The binder covers a patch of the Cyanidiaceae Ycf54 protein where strands, helices and loops meet, presenting aromatic side chains, exposed backbone groups and a lysine. All structures and binding outcomes described here come from computation, and none has been measured.

Target sequence: MTIRYYYVLASRDFLLHQEAVEEILRERSQYYLAKSLKKDFALLDAEDFKDYLPTHLAPLNQFMLIVSTDATWIDWLKLRLQYVYKSYFDTDQPILKPKHKSYPI

Starting sequence of the 72-residue minibinder: SIEDRFQELLKAKSEKEFERQLRGFLAEYRREAAGLSEEERAELAEEAKQYVAVAANYHGLDPAKYVPLVDQ

Modelled complex:
């Protein structure tokens, strides 16, 4: 079974200092809660997912990613944020398990 | 490769060095684009713009100043 995660990637400073990013993630979380949906998105440190990312994106400790299984939402994020790297990776296990930490926003 | 050139953009120590490395990146991009179909060129252009944007942001530079140069 293969799960595809779409993402946008940018520098830590860019993503953490964008007021729009905080608002976008909060509104998405509220939407999922209102619809009783399990979260399929998170803001993550790129270093923790180095096995899934291209090696030419090093040094990964300077980058973060916003991931989701929803391609349309990630496409919208790319348009909204404009200056980010958009791609995807495939995996055979969910990366957004309850035990994995993501940034609270 | 434009991937190798992206690494050089990240290593830049000043805006002047970034701009110098960007000229090398754009030259490499144009070489890679020359042998491609229209669809392949569009995909490469988008990839190149993503690299330029991320590298500019990484240095606290304005991507809007540099990203459009990919289309020139």
């Amino acid at each position: 079974m293969t799960i595809r995660y779409y993402y946008v990637l940018a520098s830590r400073d860019f993503l953490l200092h964008q007021e729009a990013v905080e608002e976008i993630l909060r509104e998405r979380s509220q939407y999922y809660l209102a619809k009783s949906l399990k979260k399929d998105f998170a803001l993550l440190d790129a270093e923790d997912f180095k096995d899934y990312l291209p090696t030419h994106l090093a040094p990964l400790n300077q980058f973060m990613l916003i991931v989701s299984t929803d391609a349309t939402w990630i496409d919208w994020l790319k348009l909204r944020l404009q200056y980010v790297y958009k791609s995807y990776f495939d995996t055979d296990q969910p990366i957004l398990k309850p035990k994995h930490k993501s940034y609270p926003i | 490769s434009i991937e190798d050139r992206f690494q050089e953009l990240l290593k830049a120590k000043s805006e002047k060095e970034f701009e110098r490395q960007l000229r090398g990146f754009l030259a490499e991009y144009r070489r890679e684009a020359a042998g491609l179909s229209e669809e392949e060129r569009a995909e490469l252009a988008e990839e190149a713009k993503q690299y330029v944007a991320v590298a500019a942001n990484y240095h606290g530079l304005d991507p809007a100043k540099y990203v459009p140069l990919v289309d020139q």

Initially, binder helix 1 lies against target His56, Leu57 and Phe63. Helix 3 spans the target from Lys78 across Tyr85 to Phe63 and Phe14, while helix 4 rests on target Tyr83. Each round mutates the parent sequence, meaning the best design so far.

## Round 1

Q7L with V67D gives a large predicted impairment. Binder residue 7 loses its hydrogen bonds to the backbone of target His56 and Ala58, and Asp67 only grazes target Tyr83, where valine packed. The salt bridge from binder Glu46 to target Lys78 also disappears. A carboxylate may suit the tyrosine ring poorly, although neither mutation is tested alone. Both are discarded.

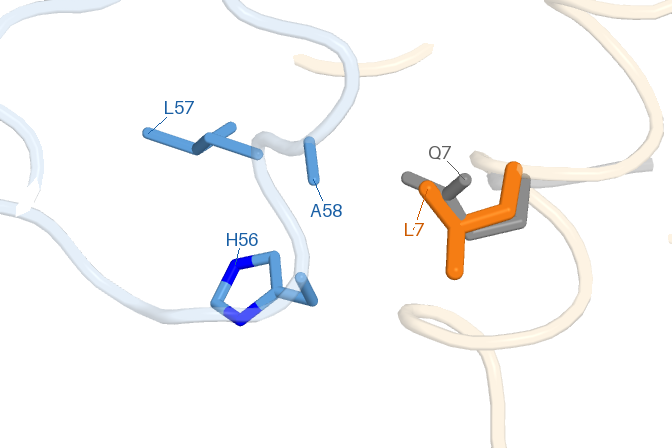
Q7L beside target His56, Leu57 and Ala58, with the old side chain gray, the new one orange and target residues blue. The close-ups each come from a single predicted structure, whose polar contacts are dashed; some don't hold up in repeat predictions, and the text doesn't count them.

## Round 2

Relative to the parent sequence, the V54I, N57Q and D62N variant is predicted to bind better. Binder Ile54 keeps target Phe63 and Tyr85 and exchanges Val84 for Leu9 and Leu60. Binder Gln57 retains its predecessor's contacts, adding a hydrogen bond to the target Ser11 backbone and packing against Phe63. Binder residue 62 makes no lasting contact in either form. Slightly greater reach at 54 and 57 plausibly explains the gain, and all three mutations are carried forward.

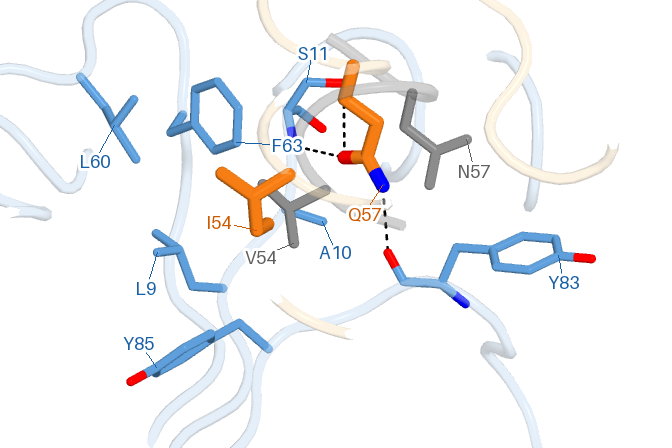
V54I and N57Q among target Leu9, Ser11, Leu60, Phe63, Tyr83 and Tyr85.

## Round 3

E3H, Q7D and Y51F leave the modelled binder about as sticky toward the target as before. Binder Phe51 still packs against target Tyr85 but gives up tyrosine's hydrogen bond and packing with His56. Binder His3 now packs against that histidine and Asp7 hydrogen-bonds to it, possibly compensating. The parent sequence is retained.

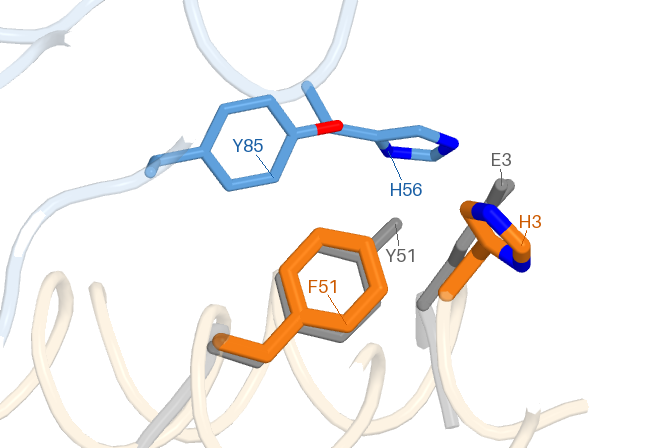
Y51F and E3H with target His56 and Tyr85.

## Round 4

For F6I with Q50Y, the prediction is a severe impairment. In the parent sequence, Phe6 lies against target His56 and Leu57, and Gln50 hydrogen-bonds to target Lys78 and the Lys86 backbone. Tyrosine may be too bulky there, but the variant cannot be placed reliably, so its contacts are unknown. Neither mutation is kept.

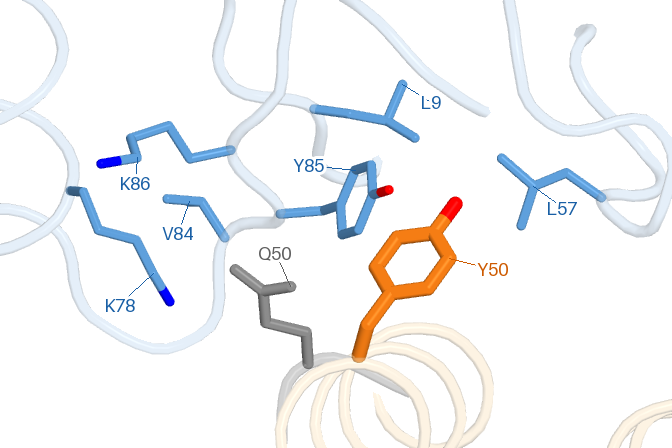
Q50Y near target Lys78, Val84, Tyr85 and Lys86.

## Round 5

Compared with the parent sequence, a design carrying Q7N, Y51H and Q57Y is expected to bind far worse. No dependable arrangement emerges, and it is dropped. A rigid ring at binder position 57 may be unable to reproduce glutamine's hydrogen bonds to the backbone of target Ser11 and Tyr83.

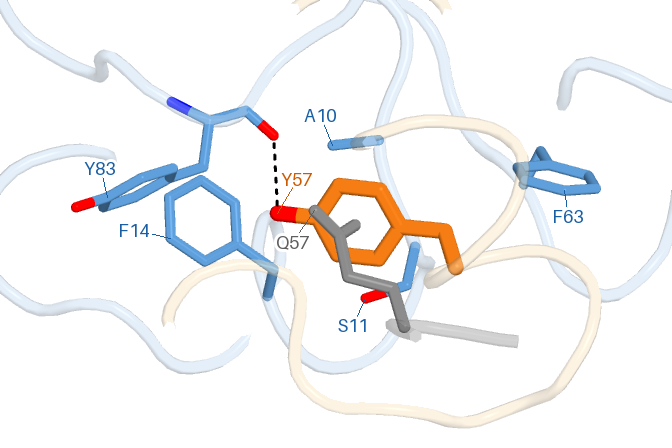
Q57Y near target Ser11, Phe14, Phe63 and Tyr83.

## Round 6

E3I, E46L and P63R render the binder much less sticky in the model and are rejected. Its position on the target is uncertain. Leucine cannot form the salt bridge between binder Glu46 and target Lys78, and arginine replaces a compact proline resting on target Tyr83; either could contribute.

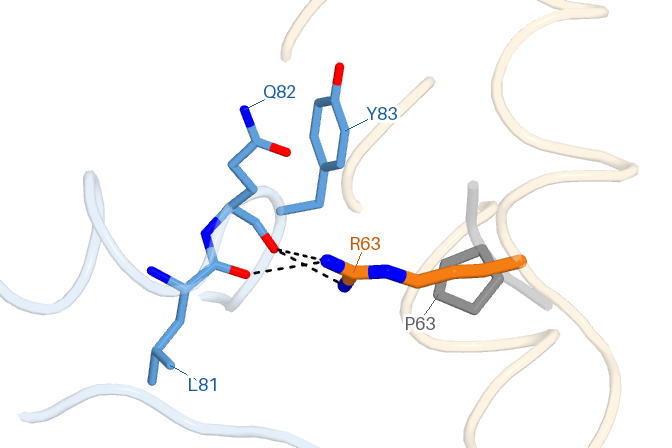
P63R beside target Leu81, Gln82 and Tyr83.

## Round 7

E3D, Y58R and A64Q bring a large computed impairment and are set aside. Binder Arg58 keeps target Phe63 but trades Leu60 for packing and a backbone hydrogen bond with Pro59. Binder Gln64 adds a hydrogen bond to target Tyr83, while binder Asp3 has no stable contact and Leu10 loses target Leu60. The new polar contacts apparently fail to repay the lost nonpolar packing.

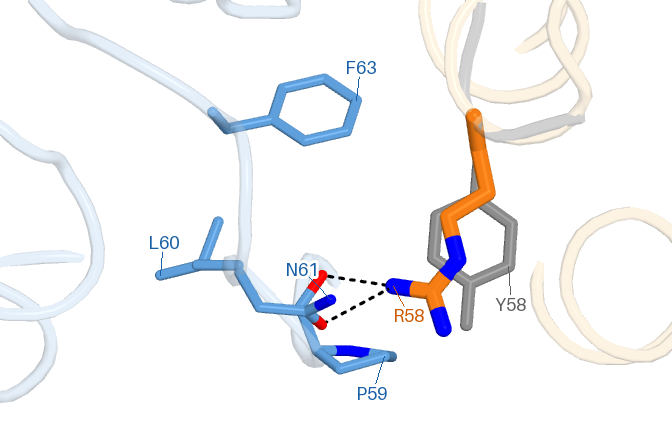
Y58R with target Pro59, Leu60, Asn61 and Phe63.

## Round 8

Against the parent sequence, Y51A with A64D is predicted to bind far worse. Alanine removes the ring that engages target His56 and Tyr85, and aspartate introduces charge where a methyl group met target Tyr83. Without a trustworthy model of the complex, both explanations remain tentative. The parent sequence stands.

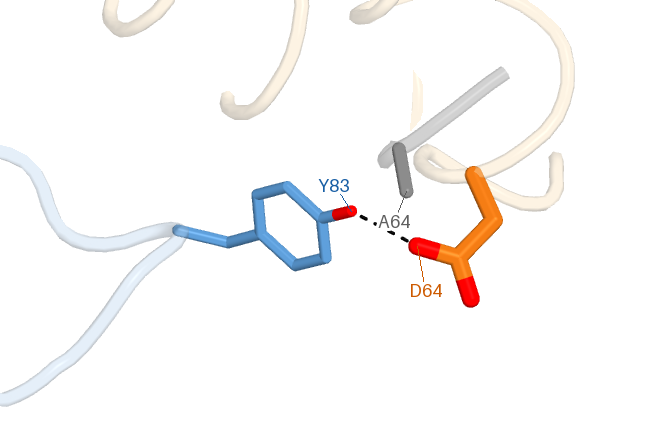
A64D beside target Tyr83.

## Round 9

F6W and Q7N make the modelled binder less sticky toward the target and are not adopted. Binder Trp6 contacts target His56 and Leu57 as phenylalanine did, whereas Asn7 loses the backbone hydrogen bond and only brushes His56. Weak contact at 7 or extra bulk at 6 could be responsible.

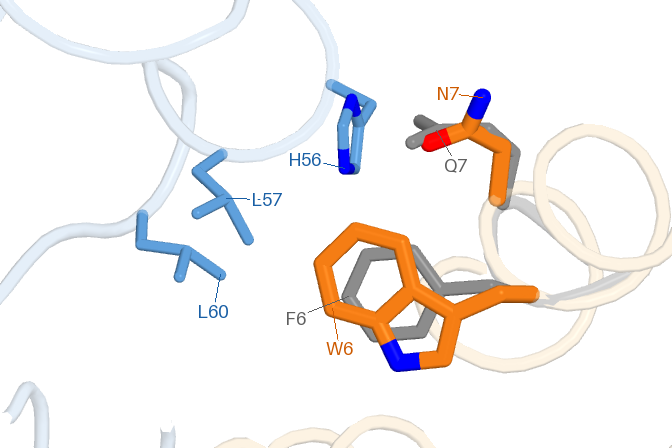
F6W and Q7N near target His56, Leu57 and Leu60.

## Round 10

The expected effect of L10F with Q50K is a large impairment. No reliable binding geometry is found, and both are discarded. Lysine at binder position 50 may repel target Lys78, glutamine's hydrogen-bond partner, while phenylalanine may crowd the spot where binder Leu10 meets target Leu60.

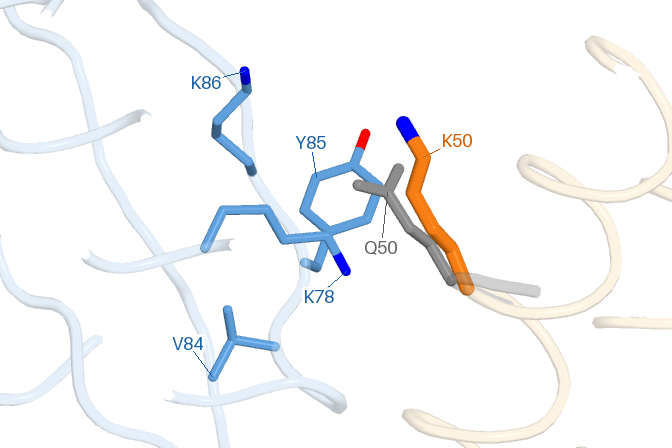
Q50K near target Lys78, Val84, Tyr85 and Lys86.

## Round 11

Relative to the parent sequence, Q7E, I54F and Q57P greatly weaken predicted binding. The variant has no well-defined placement and is dropped. Proline lacks glutamine's hydrogen-bonding side chain and may distort helix 3, and phenylalanine may overfill the space that binder Ile54 occupies by target Phe63 and Tyr85.

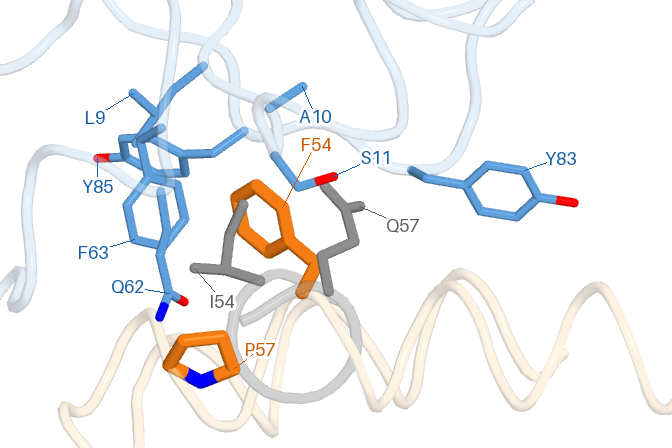
I54F and Q57P among target Leu9, Ser11, Phe63, Tyr83 and Tyr85.

## Round 12

With E3Q, E46Y and Q57K, the binder is computed to be much less sticky. Its new contacts cannot be assigned with confidence. Tyrosine removes the charge that pairs with target Lys78, and lysine probably substitutes poorly for an amide that bonds to the target backbone. None is retained.

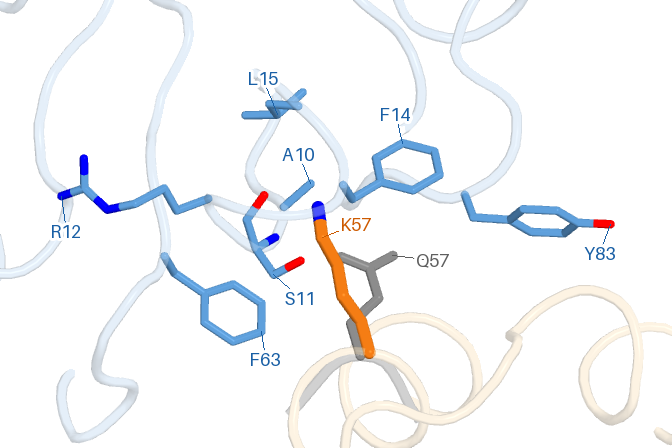
Q57K, with the variant laid onto the earlier design's pose, near target Ser11, Arg12, Phe14 and Tyr83.

## Round 13

Q50E, Q57V and Y58A produce a large predicted impairment and are rejected. The binder shifts: its Glu50 engages target Tyr85 but not Lys78 or Lys86, its Val57 lies against target Ala10 and Val84 without the former backbone hydrogen bonds, and its Ala58 retains only target Phe63. The salt bridge to target Lys78 also breaks, suggesting that helix 3 has lost its anchoring.

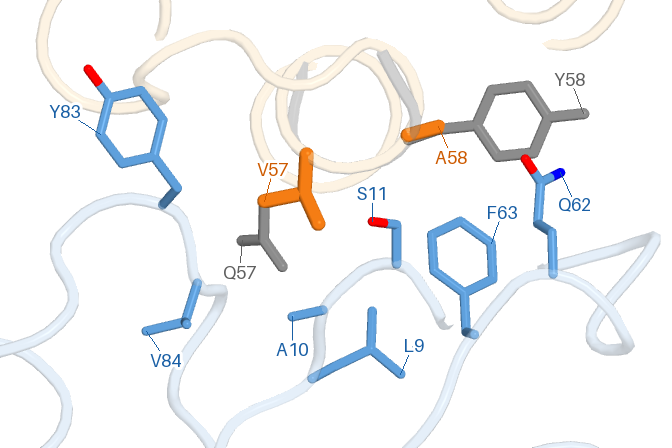
Q57V and Y58A, with the old binder laid onto the new pose, near target Ala10, Ser11, Phe63 and Val84.

## Round 14

Measured against the parent sequence in the model, the E3R, I54A and Q57N variant is expected to bind far worse. Its placement is unresolved, and it is not kept. Alanine presumably leaves a gap beside target Phe63 and Tyr85, while binder position 57 reverts to the shorter amide, which initially made no bond to target Ser11.

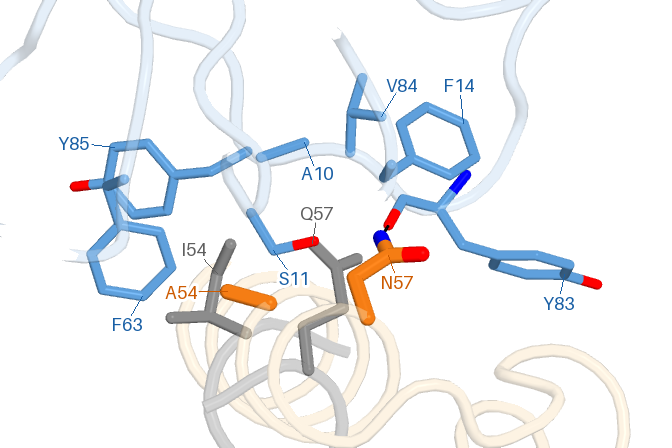
Q57N and I54A among target Ser11, Phe14, Phe63, Tyr83 and Tyr85.

## Round 15

Q7V and E46D render the modelled binder stickier toward the target. Binder Val7 packs against target His56 instead of hydrogen-bonding to its backbone, and Asp46 preserves the salt bridge to target Lys78. Binder Leu10 gains target Pro59, although Gln50 loses its hydrogen bond to target Lys78. The shorter side chains may allow a closer fit, but their contributions cannot be separated. Both enter the parent sequence.

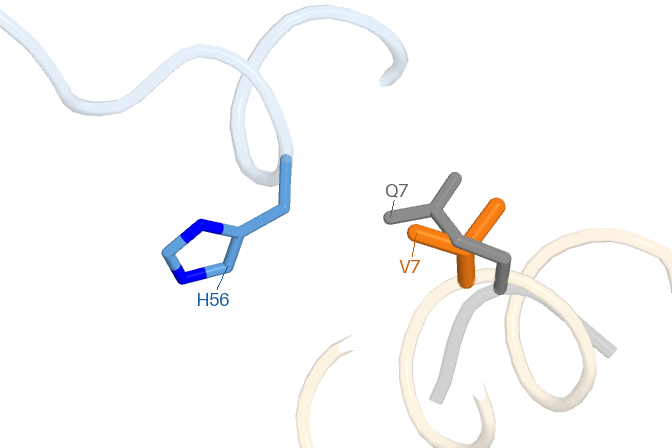
Q7V beside target His56.

## Round 16

For E3D with L10M, the computed result is an impairment. Binder Asp3 scarcely reaches target His56, where glutamate packed, and Met10 loses leucine's contacts with target Pro59 and Leu60. Binder Tyr58 also leaves target Leu60. Branched leucine may fit this loop better than flexible methionine. Neither mutation is kept.

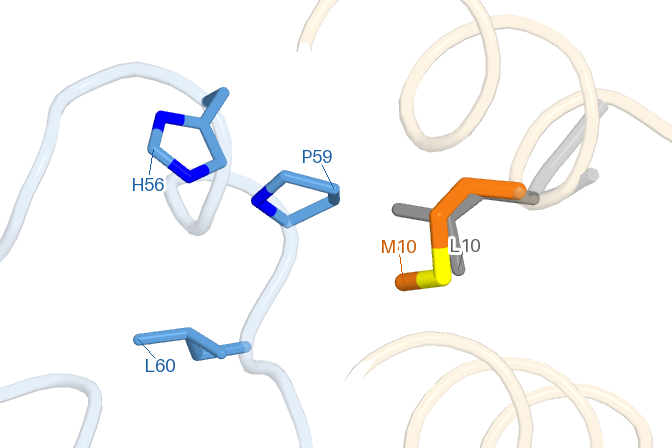
L10M near target His56, Pro59 and Leu60.

## Round 17

Compared with the parent sequence, the F6Q, D46E and Q57G variant is predicted to bind far worse and is discarded. Binder Gln6 loses target Leu57, and Gly57 forfeits the hydrogen bonds to the backbone of target Ser11 and Tyr83. Packing on target Leu60 also disappears. Binder Glu46 maintains the salt bridge, making the other two mutations the likelier causes.

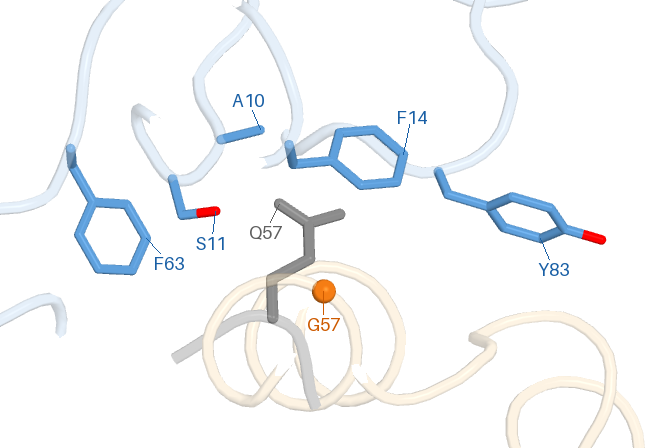
Q57G near target Ser11, Phe14, Phe63 and Tyr83.

## Round 18

Q57H and A64T leave the binder much less sticky in the prediction, with no credible bound arrangement. Histidine may lack glutamine's reach and flexibility, and threonine may crowd target Tyr83 where alanine fitted. The parent sequence is unchanged.

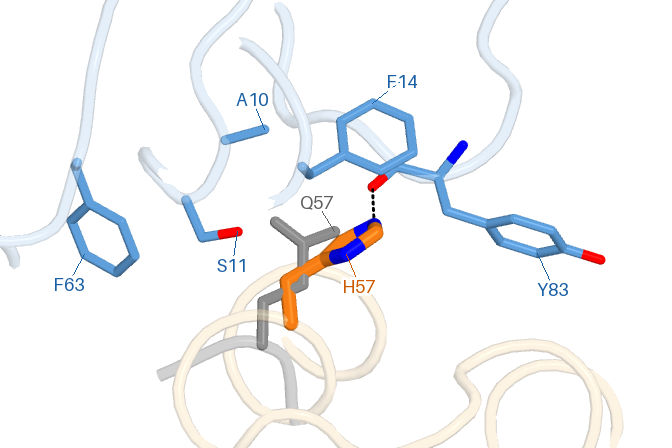
Q57H near target Ser11, Phe14, Phe63 and Tyr83.

## Final design and target preferences

The best design comes from round 15 and carries Q7V, E46D, V54I, N57Q and D62N. It is predicted to bind far better than the starting design, with a confidently modelled interface.

Final sequence: SIEDRFVELLKAKSEKEFERQLRGFLAEYRREAAGLSEEERAELADEAKQYVAIAAQYHGLNPAKYVPLVDQ

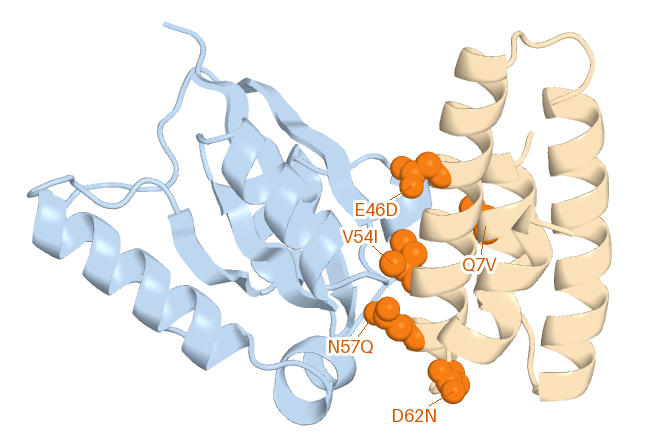
The final complex, with the target pale blue, the binder pale orange and side chains that differ from the start as orange spheres.

Because every round combines mutations, preferences at single positions are inferences. On binder helix 3, the predictions favor a medium, branched hydrophobic residue, Ile54, against target Phe63 and Tyr85, and a long amide, Gln57, reaching the backbone of target Ser11 and Tyr83. Around these, they favor aromatic rings at 51 and 58, neutral glutamine at 50 for the target Lys86 backbone, and an acid at 46 for target Lys78.

On helix 1, they favor Phe6, Val7 and Leu10 as nonpolar cover for target His56, Leu57, Pro59 and Leu60. On helix 4, they favor compact Pro63, Ala64 and Val67 around target Tyr83. Changes to avoid, on the same computed evidence, include adding charge beside that tyrosine, removing the acid at binder position 46, placing alanine or phenylalanine at 54, stripping the rings from 51 or 58, and replacing Gln50 or Gln57.